# A minibinder against a putative nickel-responsive regulator

The surface covered by this binder was mostly a face of β-strands on a putative nickel-responsive regulator from Alphaproteobacteria. It was rich in valine, leucine and alanine, with some arginine and histidine, and the 78-residue binder met it mainly with its first strand and first helix. All structures and binding effects described here were inferred by computation, and none was observed experimentally.

Target sequence: MQRVTITLDDDLMAEIDAFMSARGYGNRSEAIRDLVRAGFGELGTGGDDDRPCVAALVYVFDHERRDLARRLTNAHHDHHDLSLATTHVHLDAETCMEVALLRGAVGEVRHFADHVMAERGVRHGRLVTVPADDAGGTETGQPRHDHSHSD

Starting binder sequence: GLPPPPRDGTLIIFRFNIDGLYIDIYIYIYRREGVRIYAFADGRLLRLAEELAEAIALIFRHLFRTPVAPVVVRERRR

Modelled complex:
């Protein structure tokens, strides 16, 4: 077992702490290892960047930032062939959550999602993909279905 | 069955249509008890619905520092 030291910003540490609390982790290293393993599983789902997928991209942003809203609109227009639907929710006076449903090659979907999530002011971005043509096949378990201990 | 709308809180409802198949997500935000999320989807979309509901749960947990119960995901009745 190797020891590593990493620097994480306060917001990311708060995310990890919330994840630990919700899932009953008592150890940050254990939670981080599971999150990293889940990340590798997600990156390996579908396997090939050319494989078709359906995806959900969810993120939060400050809707009062007009420049950001315009840049997000332009990003969606530039990749309009991937978009199935977008739903916009006001979480509070300043904050919106947006859910975009996408369809396309995994590589193209991931590239678009990375572009959106990298925009300054976009927070808590998450891309979820499932194979478009693998209905009824054997499912590889996603690590994020997990080990909830109780209600 | 779904709980009644929160008396002291908020209920947010999403419905997504993908080629005639649906994902419905219900987010119950209770002032003191935290958040519960229920997702219903047609069978082919169950995995996507579960992953989306988990991502939403993480968003609410981080924004509000509030307990979020394990998400409940079920096949949509037809």
């Amino acid at each position: 077992m190797q020891r590593v030291t990493i620097t994480l910003d306060d917001d990311l540490m708060a995310e990890i702490d919330a994840f630990m609390s919700a899932r009953g982790y008592g150890n940050r290293s254990e939670a981080i290892r599971d999150l990293v393993r889940a990340g590798f599983g997600e990156l390996g789902t579908g396997g090939d960047d050319d494989r078709p997928c359906v995806a959900a991209l969810v993120y939060v942003f400050d809707h009062e930032r007009r420049d950001l809203a315009r840049r997000l609109t332009n990003a969606h227009h530039d990749h309009h062939d991937l978009s199935l639907a977008t739903t916009h929710v006001h979480l509070d006076a300043e904050t919106c959550m947006e859910v975009a449903l996408l369809r396309g090659a995994v590589g193209e979907v991931r590239h678009f999602a990375d572009h959106v999530m990298a925009e300054r002011g976009v927070r808590h971005g998450r891309l979820v993909t499932v194979p478009a043509d693998d209905a009824g096949g054997t499912e590889t378990g996603q690590p994020r279905h997990d080990h909830s201990h109780s209600d | 069955g779904l709980p009644p709308p929160p008396r002291d809180g908020t209920l947010i409802i999403f419905r997504f249509n993908i080629d005639g198949l649906y994902i419905d997500i219900y987010i119950y935000i209770y002032r003191r008890e935290g958040v519960r999320i229920y997702a219903f989807a047609d069978g082919r979309l169950l995995r996507l619905a579960e992953e989306l509901a988990e991502a939403i749960a993480l968003i609410f947990r981080h924004l509000f520092r509030t307990p979020v119960a394990p998400v409940v995901v079920r096949e949509r009745r037809r």

Each design was made from, and compared with, the reference: the best design up to that point, initially the starting binder. Mutations always refer to the binder.

## The helix face

With L63E, near the end of the helix, predicted binding was weaker. The leucine had grazed target V60, L91, R123 and H124, and the mutant could not be placed reliably on the target. Those light contacts did not explain the loss.

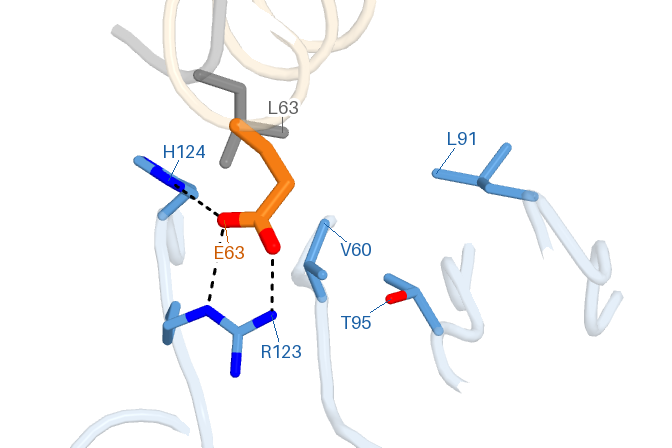
L63E near target V60, L91, R123 and H124, with the old side chain in gray, the new one in orange and target residues in blue. These views use one predicted model apiece and draw its polar contacts as dashes; some don't hold up in repeat predictions, and the text doesn't count them.

E50T and L52Y together were predicted to weaken binding greatly. In mid-helix, E50 had lacked a steady partner, while L52 had rested on target A56, V58 and V99. No dependable pose emerged. A bulky tyrosine with a polar hydroxyl may have suited that nonpolar patch poorly, though it was not tested alone.

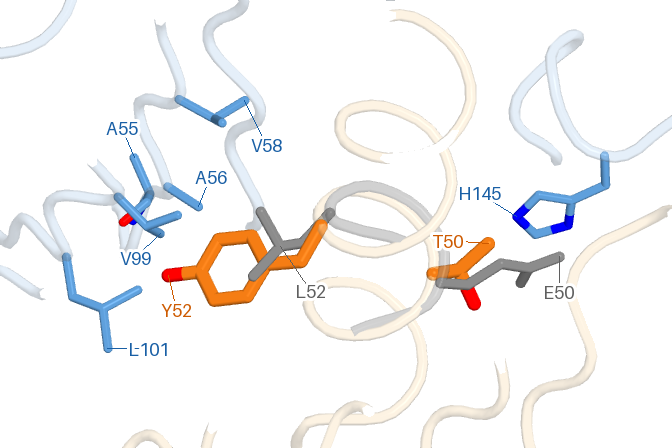
L52Y and E50T overlaid on the reference pose, with target A56, V58 and V99.

A design combining R61V and H62N in the helix with P70Y in a loop had much weaker predicted binding. Binder H62 had lain against target E15 and H124, binder R61 had brushed target A22, and the proline had made no lasting contact. The new placement was uncertain, and the three effects could not be separated.

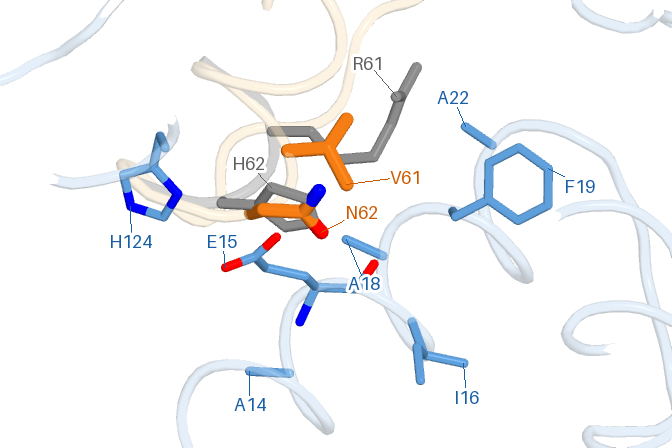
H62N and R61V overlaid on the reference pose, near target E15, A22 and H124.

## The first strand and the length of the helix

T10R, in the first strand, was predicted to strengthen binding greatly. The threonine had no steady target contact, whereas the longer arginine hydrogen-bonded to the backbone of target H90. The pose also shifted, and binder I18 gained packing against target L84. Arginine's reach probably supplied a polar anchor beside the nonpolar face. This design became the reference.

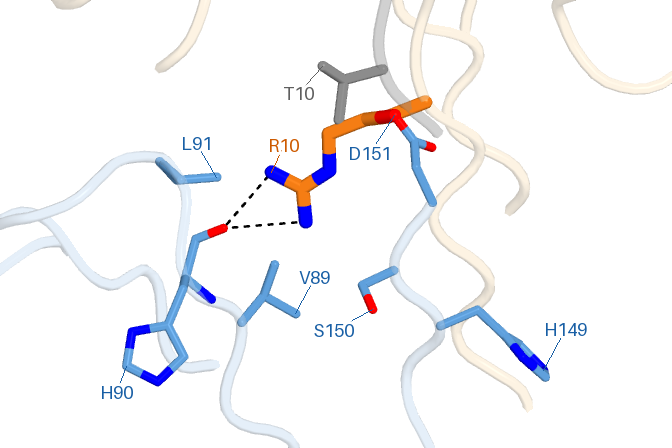
T10R beside target V89, H90 and L91.

Predicted binding was much weaker after the helix mutation E51L. The glutamate had leaned on target V128, and the mutant had no trustworthy pose. Leucine would ordinarily suit a valine neighbor, so that contact left the result unexplained.

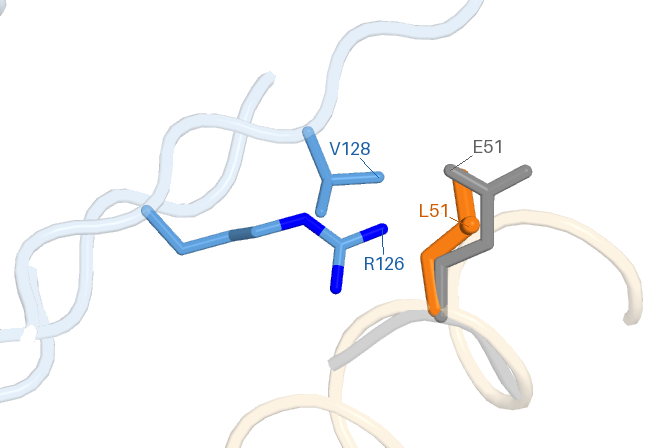
E51L overlaid on the reference pose, beside target R126 and V128.

I27Y in the second strand, with R44M and I59V in the helix, made predicted binding much weaker. Binder I27 and R44 had only skimmed target M97 and G137, respectively, but I59 had sat against target V58, V60 and M97. Valine is one carbon smaller and may have loosened that packing, although no reliable model or single mutant confirmed this.

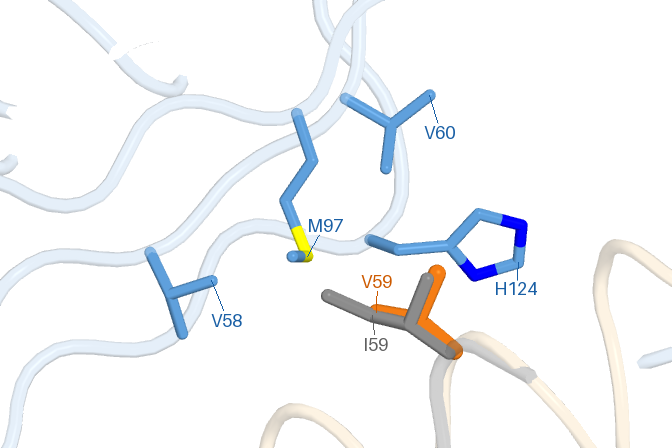
I59V overlaid on the reference pose, among target V58, V60 and M97.

L48H, early in the helix, was predicted to weaken binding sharply. The leucine had covered target A55, V128 and V130, and the histidine design could not be positioned with confidence. A polar ring was probably a poor match for those hydrocarbon side chains.

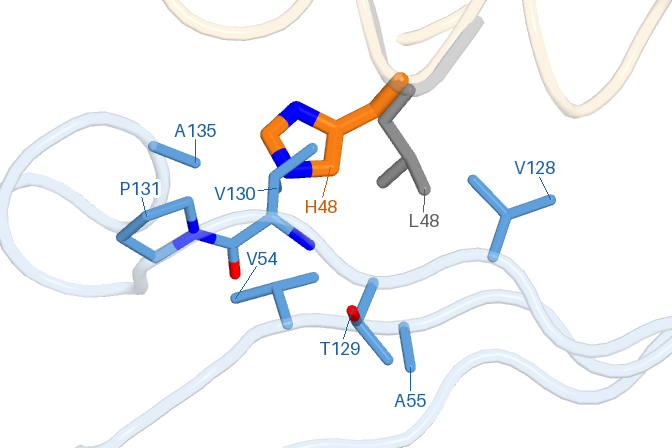
L48H overlaid on the reference pose, near target A55, V128 and V130.

At the end of the helix, F64A gave weaker predicted binding. The phenylalanine had lain on target L91, while alanine kept no steady contact. The binder shifted, bringing its R44 against target G136 and its H62 against target H124, but these gains apparently did not make up for the missing ring.

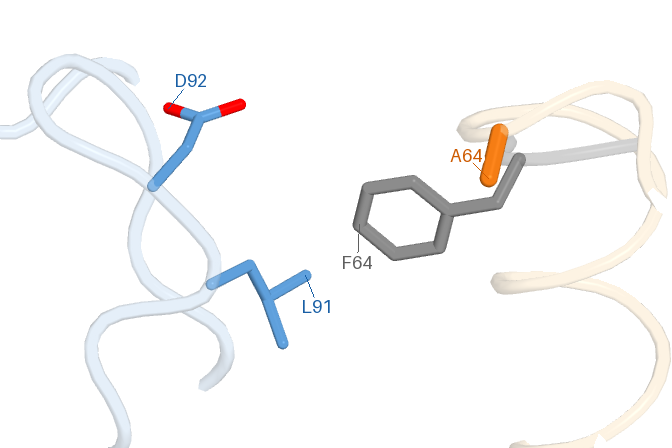
F64A beside target L91 and D92.

## The nonpolar center and its rim

Pairing F14L in the first strand with L52I in the helix made predicted binding stronger. F14 had packed against target T87, V89, M97 and V99, whereas leucine only grazed T87, V89 and V99. I52 kept target A56 but gave up V58 and V99. Binder A55 gained target V58, and binder L48 lost target A55.

The smaller and differently branched side chains may have let the helix settle better, but the contacts offered no clear explanation. Both mutations were carried into the new reference.

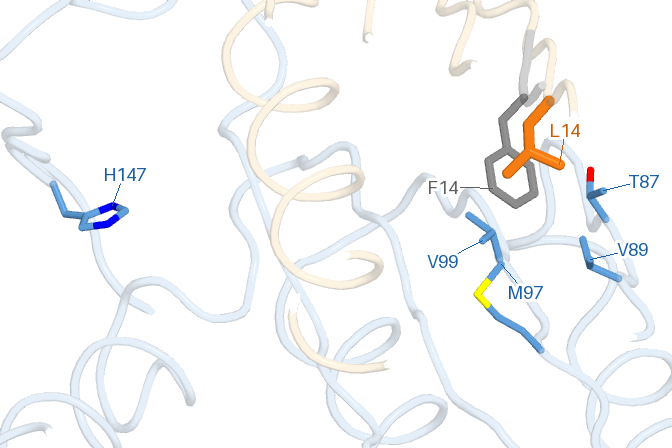
F14L among target T87, V89, M97 and V99.

The helix mutation R47Y was predicted to weaken binding substantially. The arginine had rested on target V130, and the tyrosine design found no convincing placement. A rigid, neutral ring may have been unable to stand in for a flexible, charged chain.

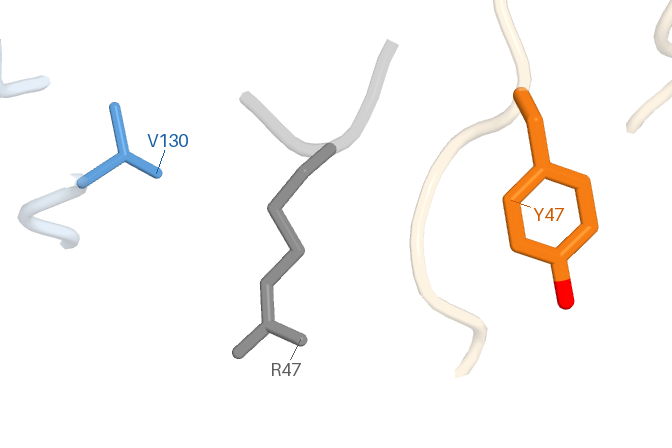
R47Y overlaid on the reference pose, beside target V130.

With R10Y, L63D and the loop mutation R65M, predicted binding was far weaker. R10 had bonded to the backbone of target H90, L63 had by now been packing against target V60 and H124, and R65 had lacked a regular partner. The new pose was unreliable. Losing the arginine at position 10 was a plausible cause, given T10R, but this design did not isolate it.

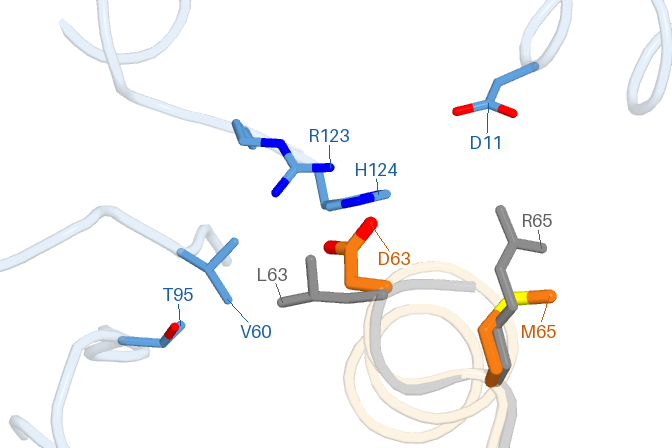
L63D and R65M overlaid on the reference pose, with target V60, R123 and H124.

D19Q, in the loop after the first strand, and R44K in the helix together weakened predicted binding. The salt bridge from D19 to target R103 became a hydrogen bond. K44 lay against target A135 and G136, where arginine had only brushed target D133. Binder L48 regained target A55, and binder E51 formed a salt bridge with target R126. The lost charge pair may have outweighed these additions, though neither mutation was tried alone.

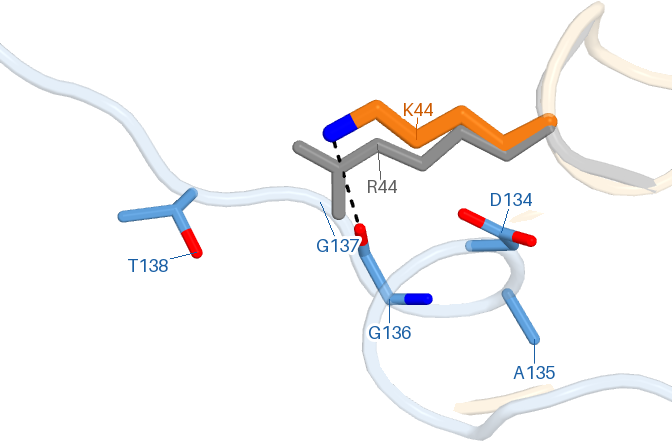
R44K near target A135, G136 and G137, with the reference binder overlaid on the new pose.

I52R left predicted binding much weaker. The isoleucine had sat on target A56, and no credible pose was obtained with arginine. Burying a long, charged side chain in this nonpolar center would probably be costly.

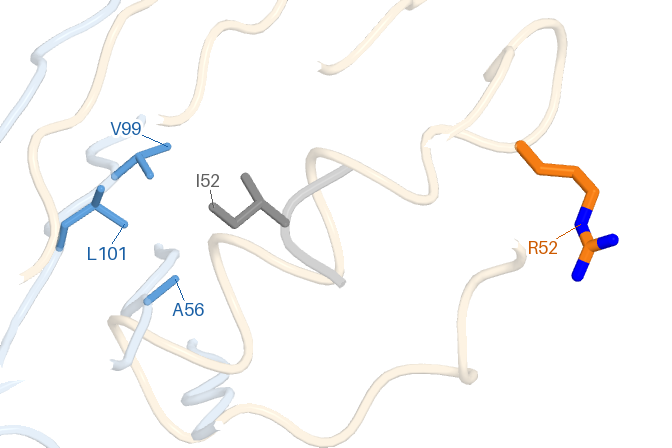
I52R overlaid on the reference pose, among target A56, V99 and L101.

One helical turn along, I56A was predicted to weaken binding. Isoleucine had pressed against target M97, which alanine scarcely reached, and binder A55 lost its contact with target R126. The smaller side chain likely left the interface underfilled.

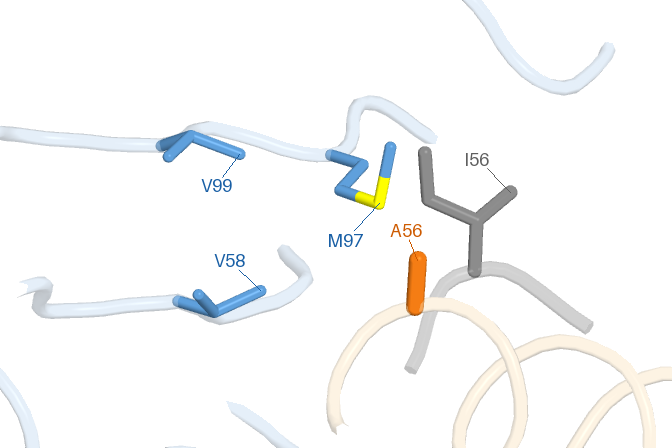
I56A near target V58, M97 and V99.

For L14Y combined with F64M, predicted binding was far weaker. Tyrosine packed against target T87, V89, M97 and V99, where leucine had made only glancing contact. M64 kept target L91 but lost D92, while binder L48 and F60 gained target A55 and L91, respectively. The added packing did not account for the outcome. A buried hydroxyl, the loss of the ring at position 64, or both may have been responsible.

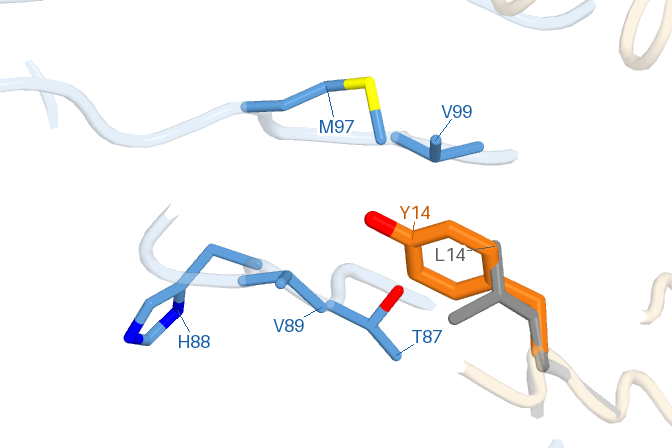
L14Y among target T87, V89, M97 and V99, with the reference binder overlaid on the new pose.

## The flanks and ends of the helix

E51L, L58D and L63E together were predicted to strengthen binding. L51 kept the packing on target V128. D58 formed a salt bridge with target R126, which leucine had only skimmed. E63 gave up target V60 but made a salt bridge with target R123, and added a hydrogen bond to its packing on target H124. Binder R10 also gained a hydrogen bond to the backbone of target L91. The design became the reference.

E51L and L63E had each weakened predicted binding alone in earlier references, so their effects seemed to depend on context. Perhaps D58 replaced a negative charge near target R126 that E51L removed, but no single mutation could be credited.

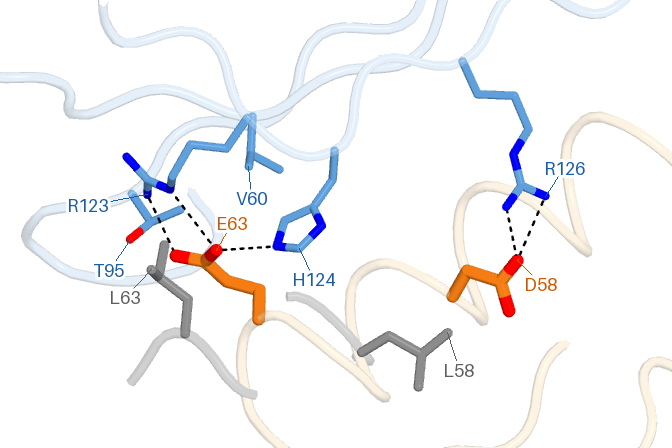
L63E and L58D beside target R123, H124 and R126.

R44D, with E75V in the fourth strand, left predicted binding essentially unchanged. R44 had only brushed the target loop at A132, A135, G136 and G137. The pose shifted and D44 held no steady contact, while position 75 had none before or after. Neither site seemed to contribute much, and the reference was kept.

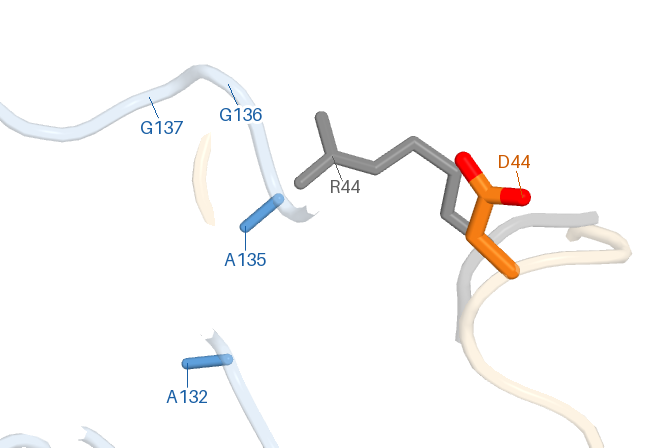
R44D near target A132, A135, G136 and G137.

Predicted binding was weaker with L45Y, I52F and E75K. Position 45 moved from target A135 to V54 and V130, and F52 reached target V58 and V99 as well as A56. Position 75, previously free, made a backbone hydrogen bond with target R23, lay against target Y25 and E30, and formed a salt bridge with the latter.

In the shifted pose, binder L46 met target R23 and Y25, binder R47 paired with target E42, and binder A55 lost target V58. The larger rings may have pushed the helix into a less favorable position despite these new contacts.

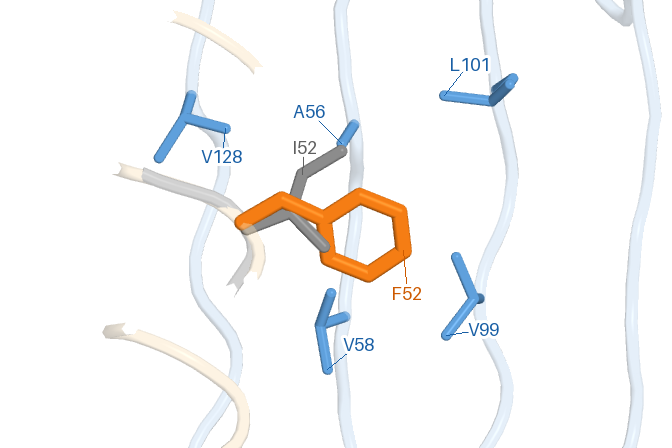
I52F among target A56, V58 and V99, with the reference binder overlaid on the new pose.

## The whole interface

The best design carried T10R, F14L, E51L, L52I, L58D and L63E. Its predicted binding was much stronger than that of the starting binder, and its interface was modelled with confidence.

Final binder sequence: GLPPPPRDGRLIILRFNIDGLYIDIYIYIYRREGVRIYAFADGRLLRLAELIAEAIADIFRHEFRTPVAPVVVRERRR

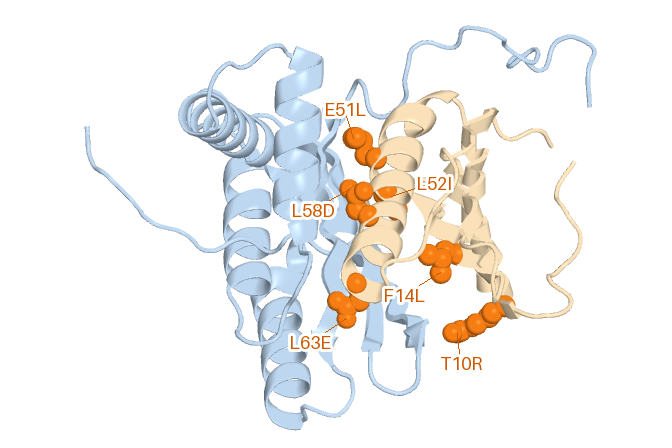
The final complex, with the target in pale blue, the binder in pale orange and side chains that differ from the start as orange spheres.

The predictions favored a nonpolar center built largely from medium-sized aliphatic side chains. On the helix, binder L48 covered target V130, I52 met target A56, and I56 and I59 shared target M97, with the ring of F64 on target L91. On the strand, binder I12, F16 and I18, which were never varied, covered target L84, T87, V89, V99 and L101. Leucine at binder position 14 was favored in combination with I52.

Around that center, the predictions favored arginine at binder position 10 to reach the target backbone, and at 47 over target V130. The best design set acidic D19, D58 and E63 opposite target R103, R126 and R123, respectively, though D58 and E63 were favored only as a set with L51. The predictions argued against polar or charged residues at 48 and 52, against alanine at 56 or 64, and, less certainly, against aromatic rings at 52 or tyrosine at 14. Extra contacts alone were no guarantee of stronger predicted binding.